Side-chain variants of a minibinder against a DUF465 domain-containing protein

The target was a DUF465 domain-containing protein, or a portion of one. Its binding site was a helical surface rich in lysine and arginine, interspersed with glutamates and leucines.

Target sequence: MTIEARVRELDQRHQSLKSIIAREERSPSVDSLYLKELKRKKLKLKEEIERIKTVQRQELETIQ

Starting minibinder, 84 residues: MSEKEREAIGLRLMERHRNALDSGFEEFKRTGNEAAFLELAEDLFENFSKSARRLGVDELIPTFIGVIQSHGDMFDAYEAAANQ

Here is the predicted structure of the unmutated complex.
């Protein structure tokens, strides 16, 4: 799997969590522990995405 | 841009975002609203990442991830104490 494909996969998961979180926040029966865990996962995905992008940019600068 | 200028830009950017994250954690301690803190943390991280790239100090992004993870650790410790 290419780095670009990996980033796209992680971004898709992040967007799915964003949609799920938005739906759960509208629910009158929302479980606060469940919502917290969803937001933790979303944040972890964002961390991984941005770390990969930073490494990729640094490698491109080294080549140039 | 000189090394001194880059360092000053990076320090200011880091300080502003760390201070905002610290303030959010104090709010969490006051309200118990863990989900609100996590939302703020991600908003700050997105803003930090965009600004760092625009300002030419994106090598600081992994450092800010460490700052977020440190607050996550304090969050977990605070939660564990509350469950006792």
């Amino acid at each position: 799997m290419t780095i670009e494909a990996r980033v796209r996969e992680l971004d898709q998961r992040h967007q799915s969590l964003k949609s799920i979180i938005a739906r759960e926040e509208r629910s009158p029966s929302v479980d606060s522990l469940y919502l917290k865990e969803l937001k933790r996962k979303k944040l972890k995905l964002k961390e991984e995405i941005e770390r990969i992008k930073t490494v990729q940019r640094q490698e491109l600068e080294t080549i140039q | 841009m000189s090394e001194k200028e880059r360092e000053a830009i990076g320090l200011r950017l880091m300080e502003r975002h760390r201070n905002a994250l610290d303030s959010g954690f104090e709010e969490f301690k006051r309200t118990g609203n863990e989900a609100a803190f996590l939302e703020l943390a991600e908003d700050l991280f997105e803003n930090f990442s965009k600004s760092a790239r625009r300002l030419g100090v994106d090598e600081l992004i992994p450092t800010f991830i460490g700052v977020i993870q440190s607050h996550g650790d304090m969050f977990d410790a605070y939660e564990a104490a509350a469950n006792q």

The binder faced the site with its second and third helices. Its acidic residues met target K36, K39, R40 and K42, while its hydrophobic residues lay along the stretch from target L43 to T54. All structures and changes in binding described here were computed, and none was measured. Each variant was made from the current lead, initially the starting design, and compared with it.

Mutation of F to K at position 75, in the third helix, was predicted to be deleterious. The phenylalanine had only grazed target R40, and lysine placed a positive charge beside it. Salt bridges from binder D76 to target R40 and from binder E79 to target K36 disappeared, suggesting that repulsion disturbed the neighboring ion pairs.

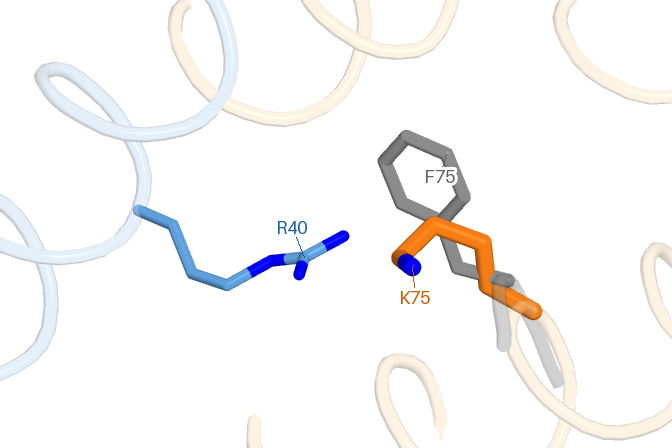
F to K at position 75 near target R40, with the old side chain gray, the new one orange and target residues blue. In every panel, a dashed line is a polar contact in that particular model; the text goes by what most predictions agree on, which may be fewer bonds.

The variant with I to F at position 61 came out behind in the prediction. The ring rested against target E50, which isoleucine had scarcely reached, and new packing appeared elsewhere. However, salt bridges from binder E34 to target K36 and binder R53 to target E50 were lost, perhaps because the added bulk shifted the helices.

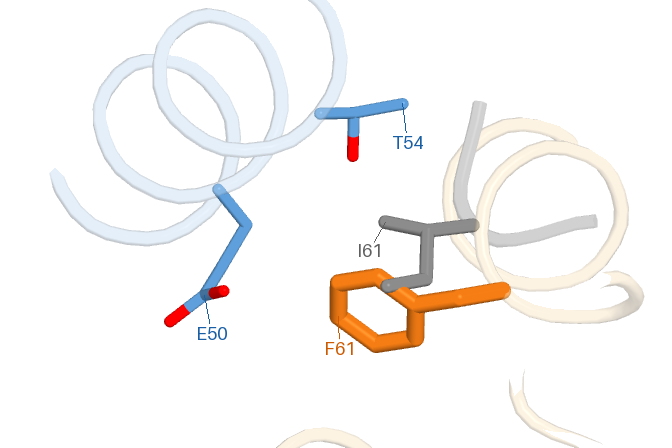
I to F at position 61, with target E50 and T54.

Combining R to E at position 53 with I to F at position 65 was predicted to diminish binding greatly. Binder R53 had paired with target E50, and binder I65 had lain against target E47 and R51. The new complex could not be modelled reliably, so charge repulsion and crowding remained conjectures, and neither mutation could be singled out.

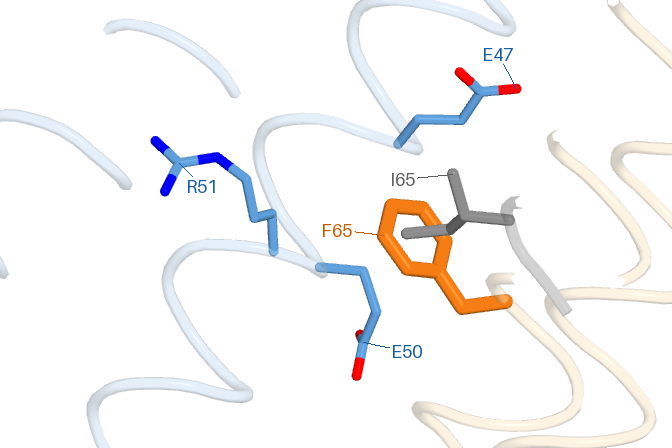
I to F at position 65, with target E47, E50 and R51.

Changing E to D at position 39, in the second helix, was expected to help, and this variant became the current lead. Aspartate kept the salt bridge to target K39 and also packed against that lysine, while binder I61 settled onto target E50. The shorter acid may have allowed a closer fit that outweighed its proximity to the like-charged target E25.

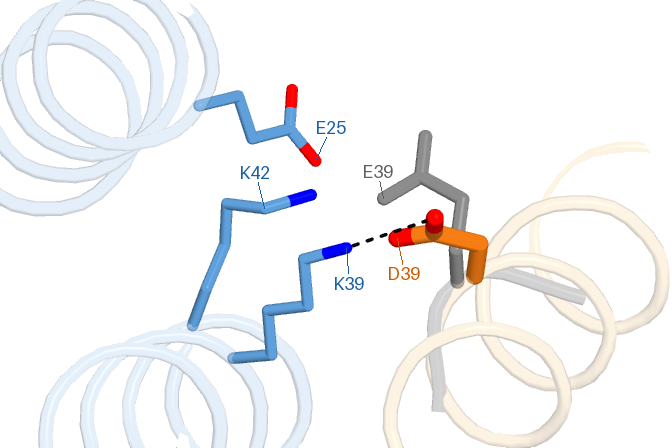
E to D at position 39, with target E25, K39 and K42.

With F to L at position 45, predicted affinity was higher, and the mutation was carried forward. Leucine lay against target K46, E47 and E50, just as phenylalanine had, while binder I68 eased away from target L43. A smaller aliphatic group may have fitted better among those charged side chains, but the contacts did not explain the gain.

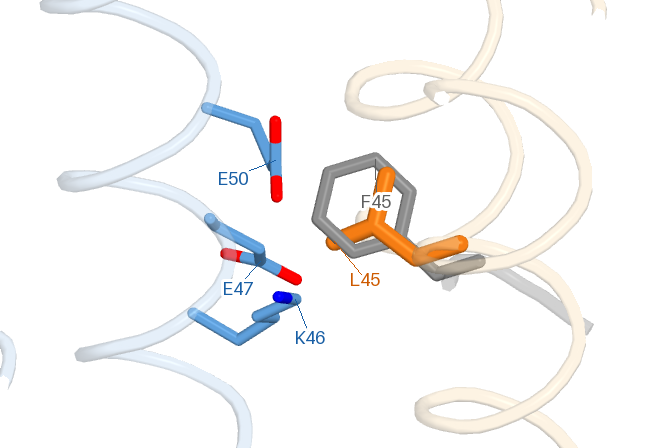
F to L at position 45, with target K46, E47 and E50.

Mutation of S to T at position 49 was predicted to be neutral and was not kept. Either residue touched target E50, but binder L45 lost its contact with that glutamate, so the extra methyl group seemed to add nothing overall.

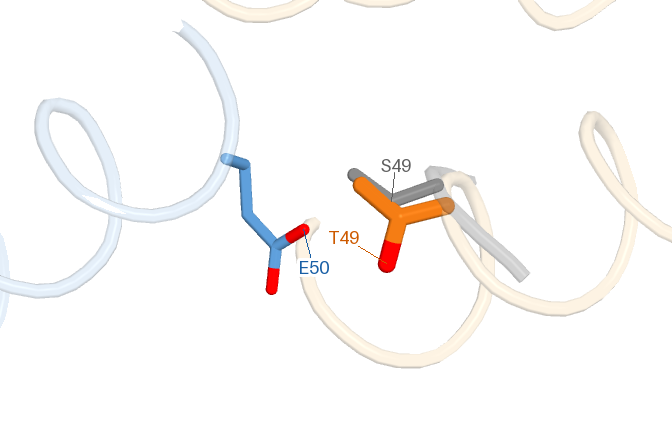
S to T at position 49, with target E50.

Changing E to I at position 79 left predicted affinity about the same, and the current lead stood. The salt bridge to target K36 vanished, and isoleucine found no lasting contact. That ion pair evidently contributed little, as is common where water competes for the charges.

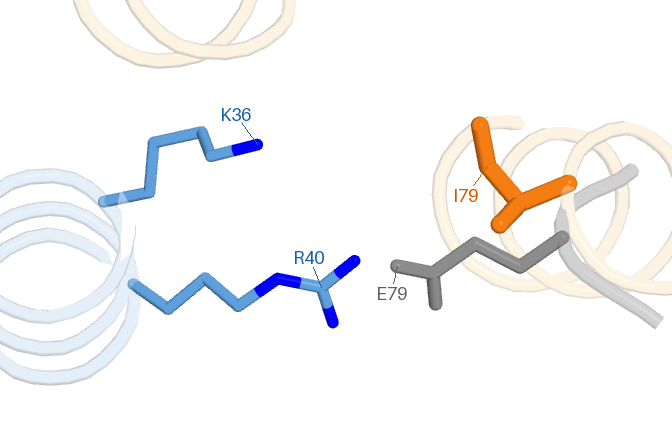
E to I at position 79, with target K36 and R40.

Mutation of S to R at position 49 was expected to hurt. Arginine kept the packing against target E50 and formed a salt bridge with it, but also approached the positive target K46. Binder R53 meanwhile lost its own bridge to target E50 and its contact with target K53. The new ion pair apparently displaced an existing one while adding repulsion.

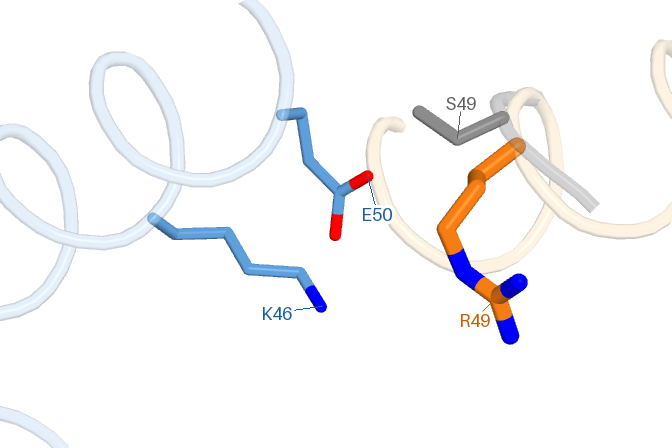
S to R at position 49, with target K46 and E50.

Together, F to I at position 75 and E to I at position 79 were predicted to boost binding, and both entered the current lead. Neither isoleucine held a persistent target contact, whereas the old residues had brushed target R40 and paired with target K36, respectively. Since the mutation at 79 had been neutral alone, the gain pointed to position 75 or to the combination. The contacts offered no clear reason for it.

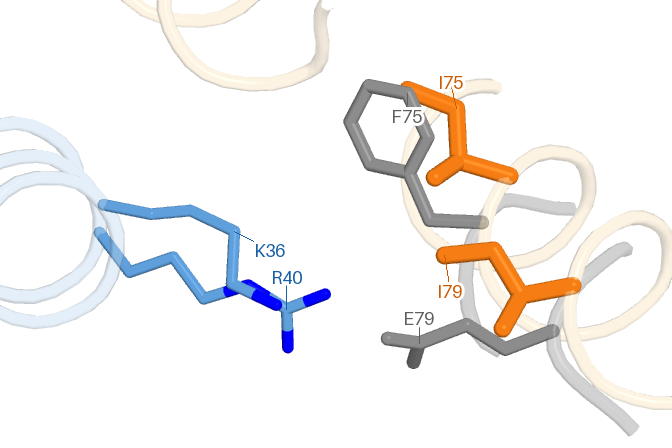
F to I at position 75 and E to I at position 79, with target K36 and R40.

The variant with A to S at position 35 came out level in the prediction and was set aside. Serine turned a marginal contact with target K39 into a hydrogen bond, which may only have repaid the cost of shedding water.

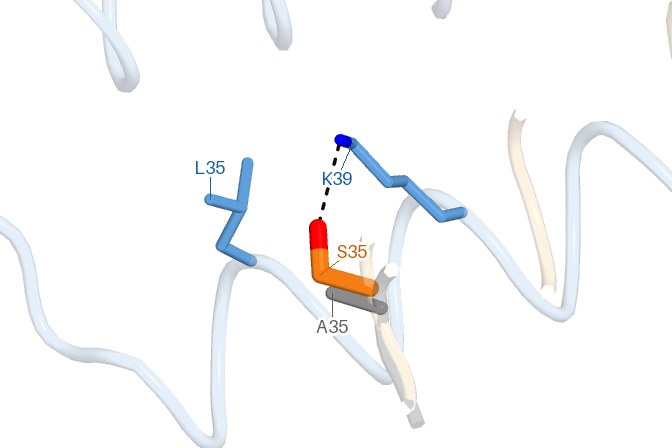
A to S at position 35, with target L35 and K39.

Changing P to D at position 62 was expected to make little difference. Packing against target T54 gave way to a salt bridge with target R51, and binder R53 ended up near the like-charged target R57. These effects plausibly cancelled, and proline was retained.

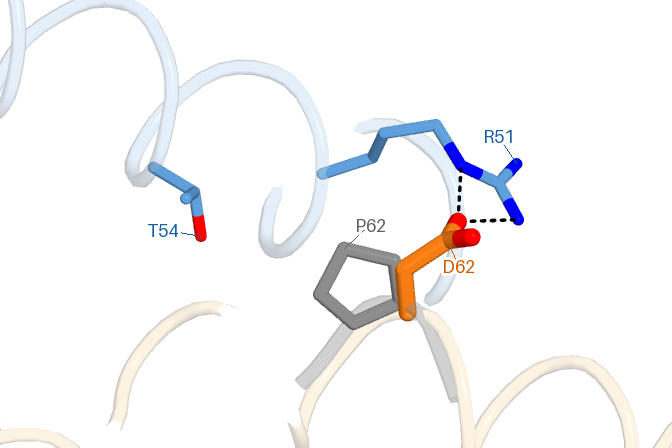
P to D at position 62, with target R51 and T54.

Mutation of A to M at position 35 was predicted to be neutral, so alanine stayed. Methionine reached across target L35, K36 and K39, well beyond alanine's range. Taken with the serine result, this suggested a tolerant position where added contact counted for little.

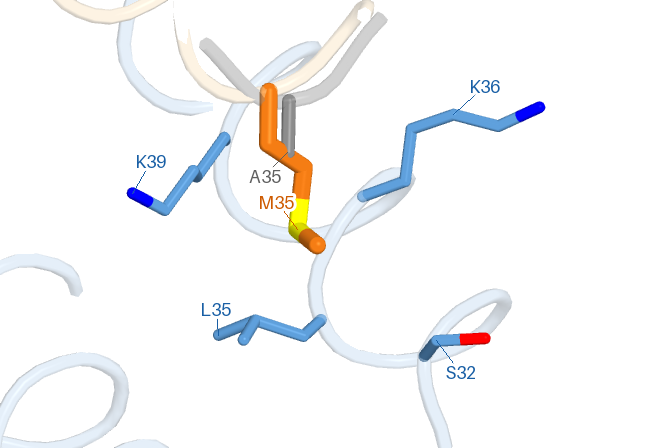
A to M at position 35, with target S32, L35, K36 and K39.

With L to V at position 38, predicted affinity hardly moved, and the current lead was unchanged. Valine preserved the packing against target K39 and R40 and also met target L43, while binder A35 touched target K36. The smaller branched side chain appeared to be an adequate substitute.

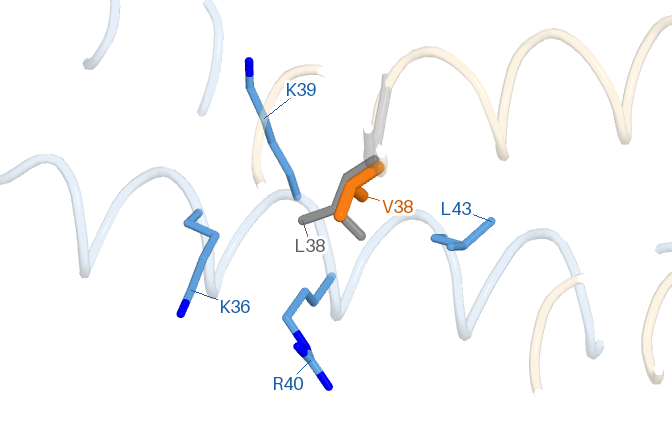
L to V at position 38, with target K36, K39, R40 and L43.

The variant with R to K at position 53 roughly tied with the current lead in the prediction and was not adopted. Lysine kept the salt bridge to target E50 but lost the hydrogen bond to its backbone and the packing against target K53, and its charge lay near target K53 and R57. The ion pair therefore seemed to matter more than arginine's additional contacts.

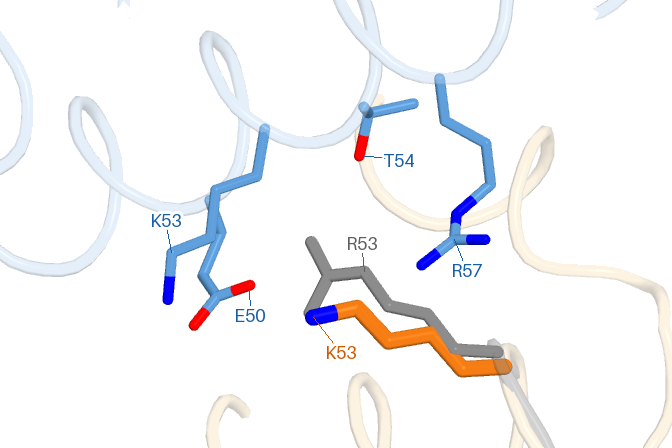
R to K at position 53, with target E50, K53, T54 and R57.

Changing I to V at position 68 was expected neither to help nor to hurt, and isoleucine remained. It had only skimmed target L43 and E47, whereas valine sat against target L43, an adjustment probably too small to matter.

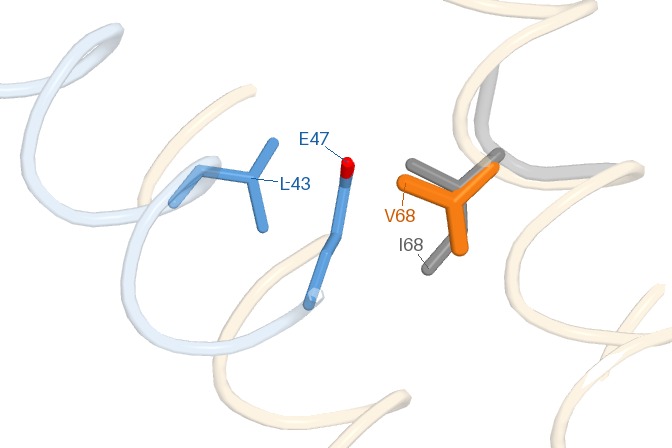
I to V at position 68, with target L43 and E47.

Pairing P to Q at position 62 with I to Y at position 68 gave lower predicted affinity. Glutamine leaned on target R51 instead of T54, and tyrosine on target L43. The hydrogen bond from binder Q69 to target E47 was lost, as was the salt bridge from binder E46 to target K46, although binder E46 also escaped the nearby charge of target E50. The larger side chains may have pulled these polar pairs apart, but their separate roles were unresolved.

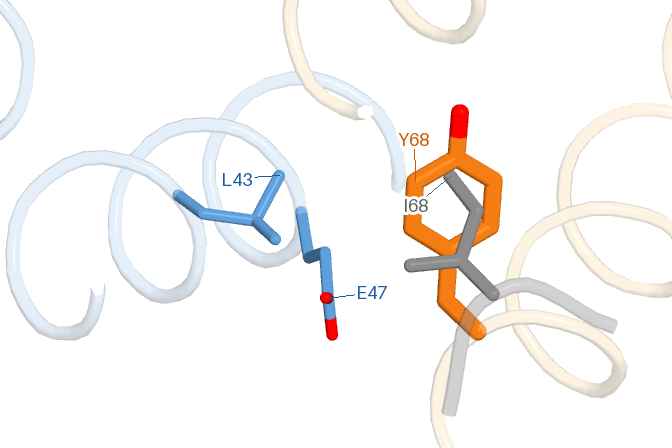
I to Y at position 68, with target L43 and E47.

The variant with L to A at position 38 and S to D at position 49 came out far behind in the prediction. Alanine still touched target K39 but no longer reached R40, aspartate put a negative charge against target E50, and binder R53 lost its packing with target K53. Reduced packing and repulsion could both have contributed, as neither mutation was tried alone.

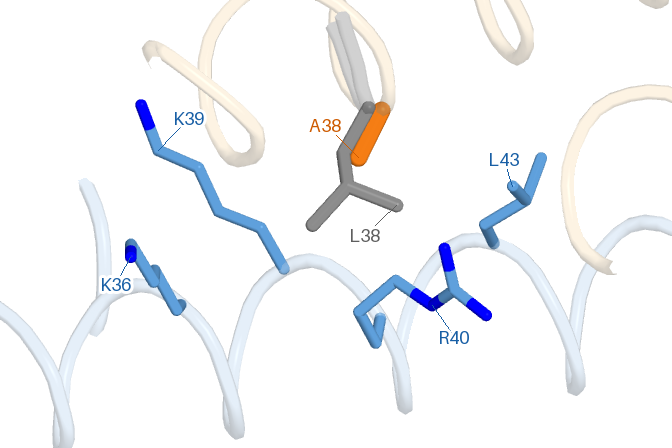
L to A at position 38, with target K36, K39, R40 and L43.

The best design overall carried E to D at position 39, F to L at position 45, F to I at position 75 and E to I at position 79. It came out far ahead of the start in the prediction, with a confidently modelled interface.

Final sequence: MSEKEREAIGLRLMERHRNALDSGFEEFKRTGNEAAFLDLAEDLLENFSKSARRLGVDELIPTFIGVIQSHGDMIDAYIAAANQ

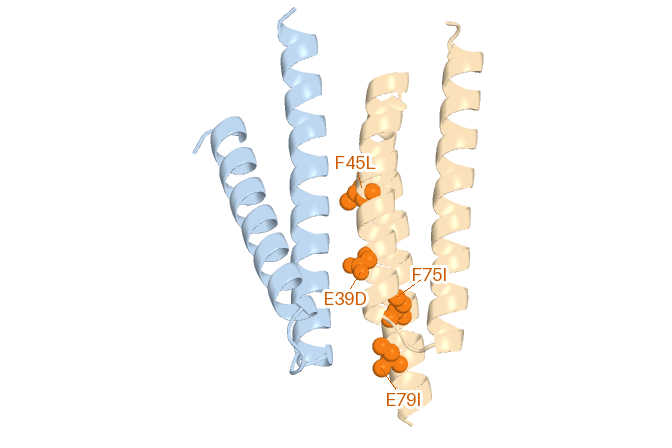
The final complex, with the target pale blue, the binder pale orange and side chains that differ from the start as orange spheres.

Against this target, the predictions favored acids facing the basic residues: binder E34 at target K36 and R40, binder D39 at target K39, binder E42 at target K42, binder E46 at target K46, binder D58 at target R57 and binder D76 at target R40. The target's E50 and E47 were met, respectively, by arginine or lysine at binder position 53 and a hydrogen bond from binder Q69. For packing, the predictions favored medium-sized aliphatic residues on the binder, with leucine or valine at 38, leucine at 45 and isoleucine retained at 65. They also favored a small, uncharged residue at 49 and isoleucines together at 75 and 79, outside steady contact. They disfavored lysine at 75, arginine at 49 and phenylalanine at 61. Aromatic rings at 65 or 68, acids at 49 or 53, glutamine at 62 and alanine at 38 were also suspect, though seen only in paired mutations.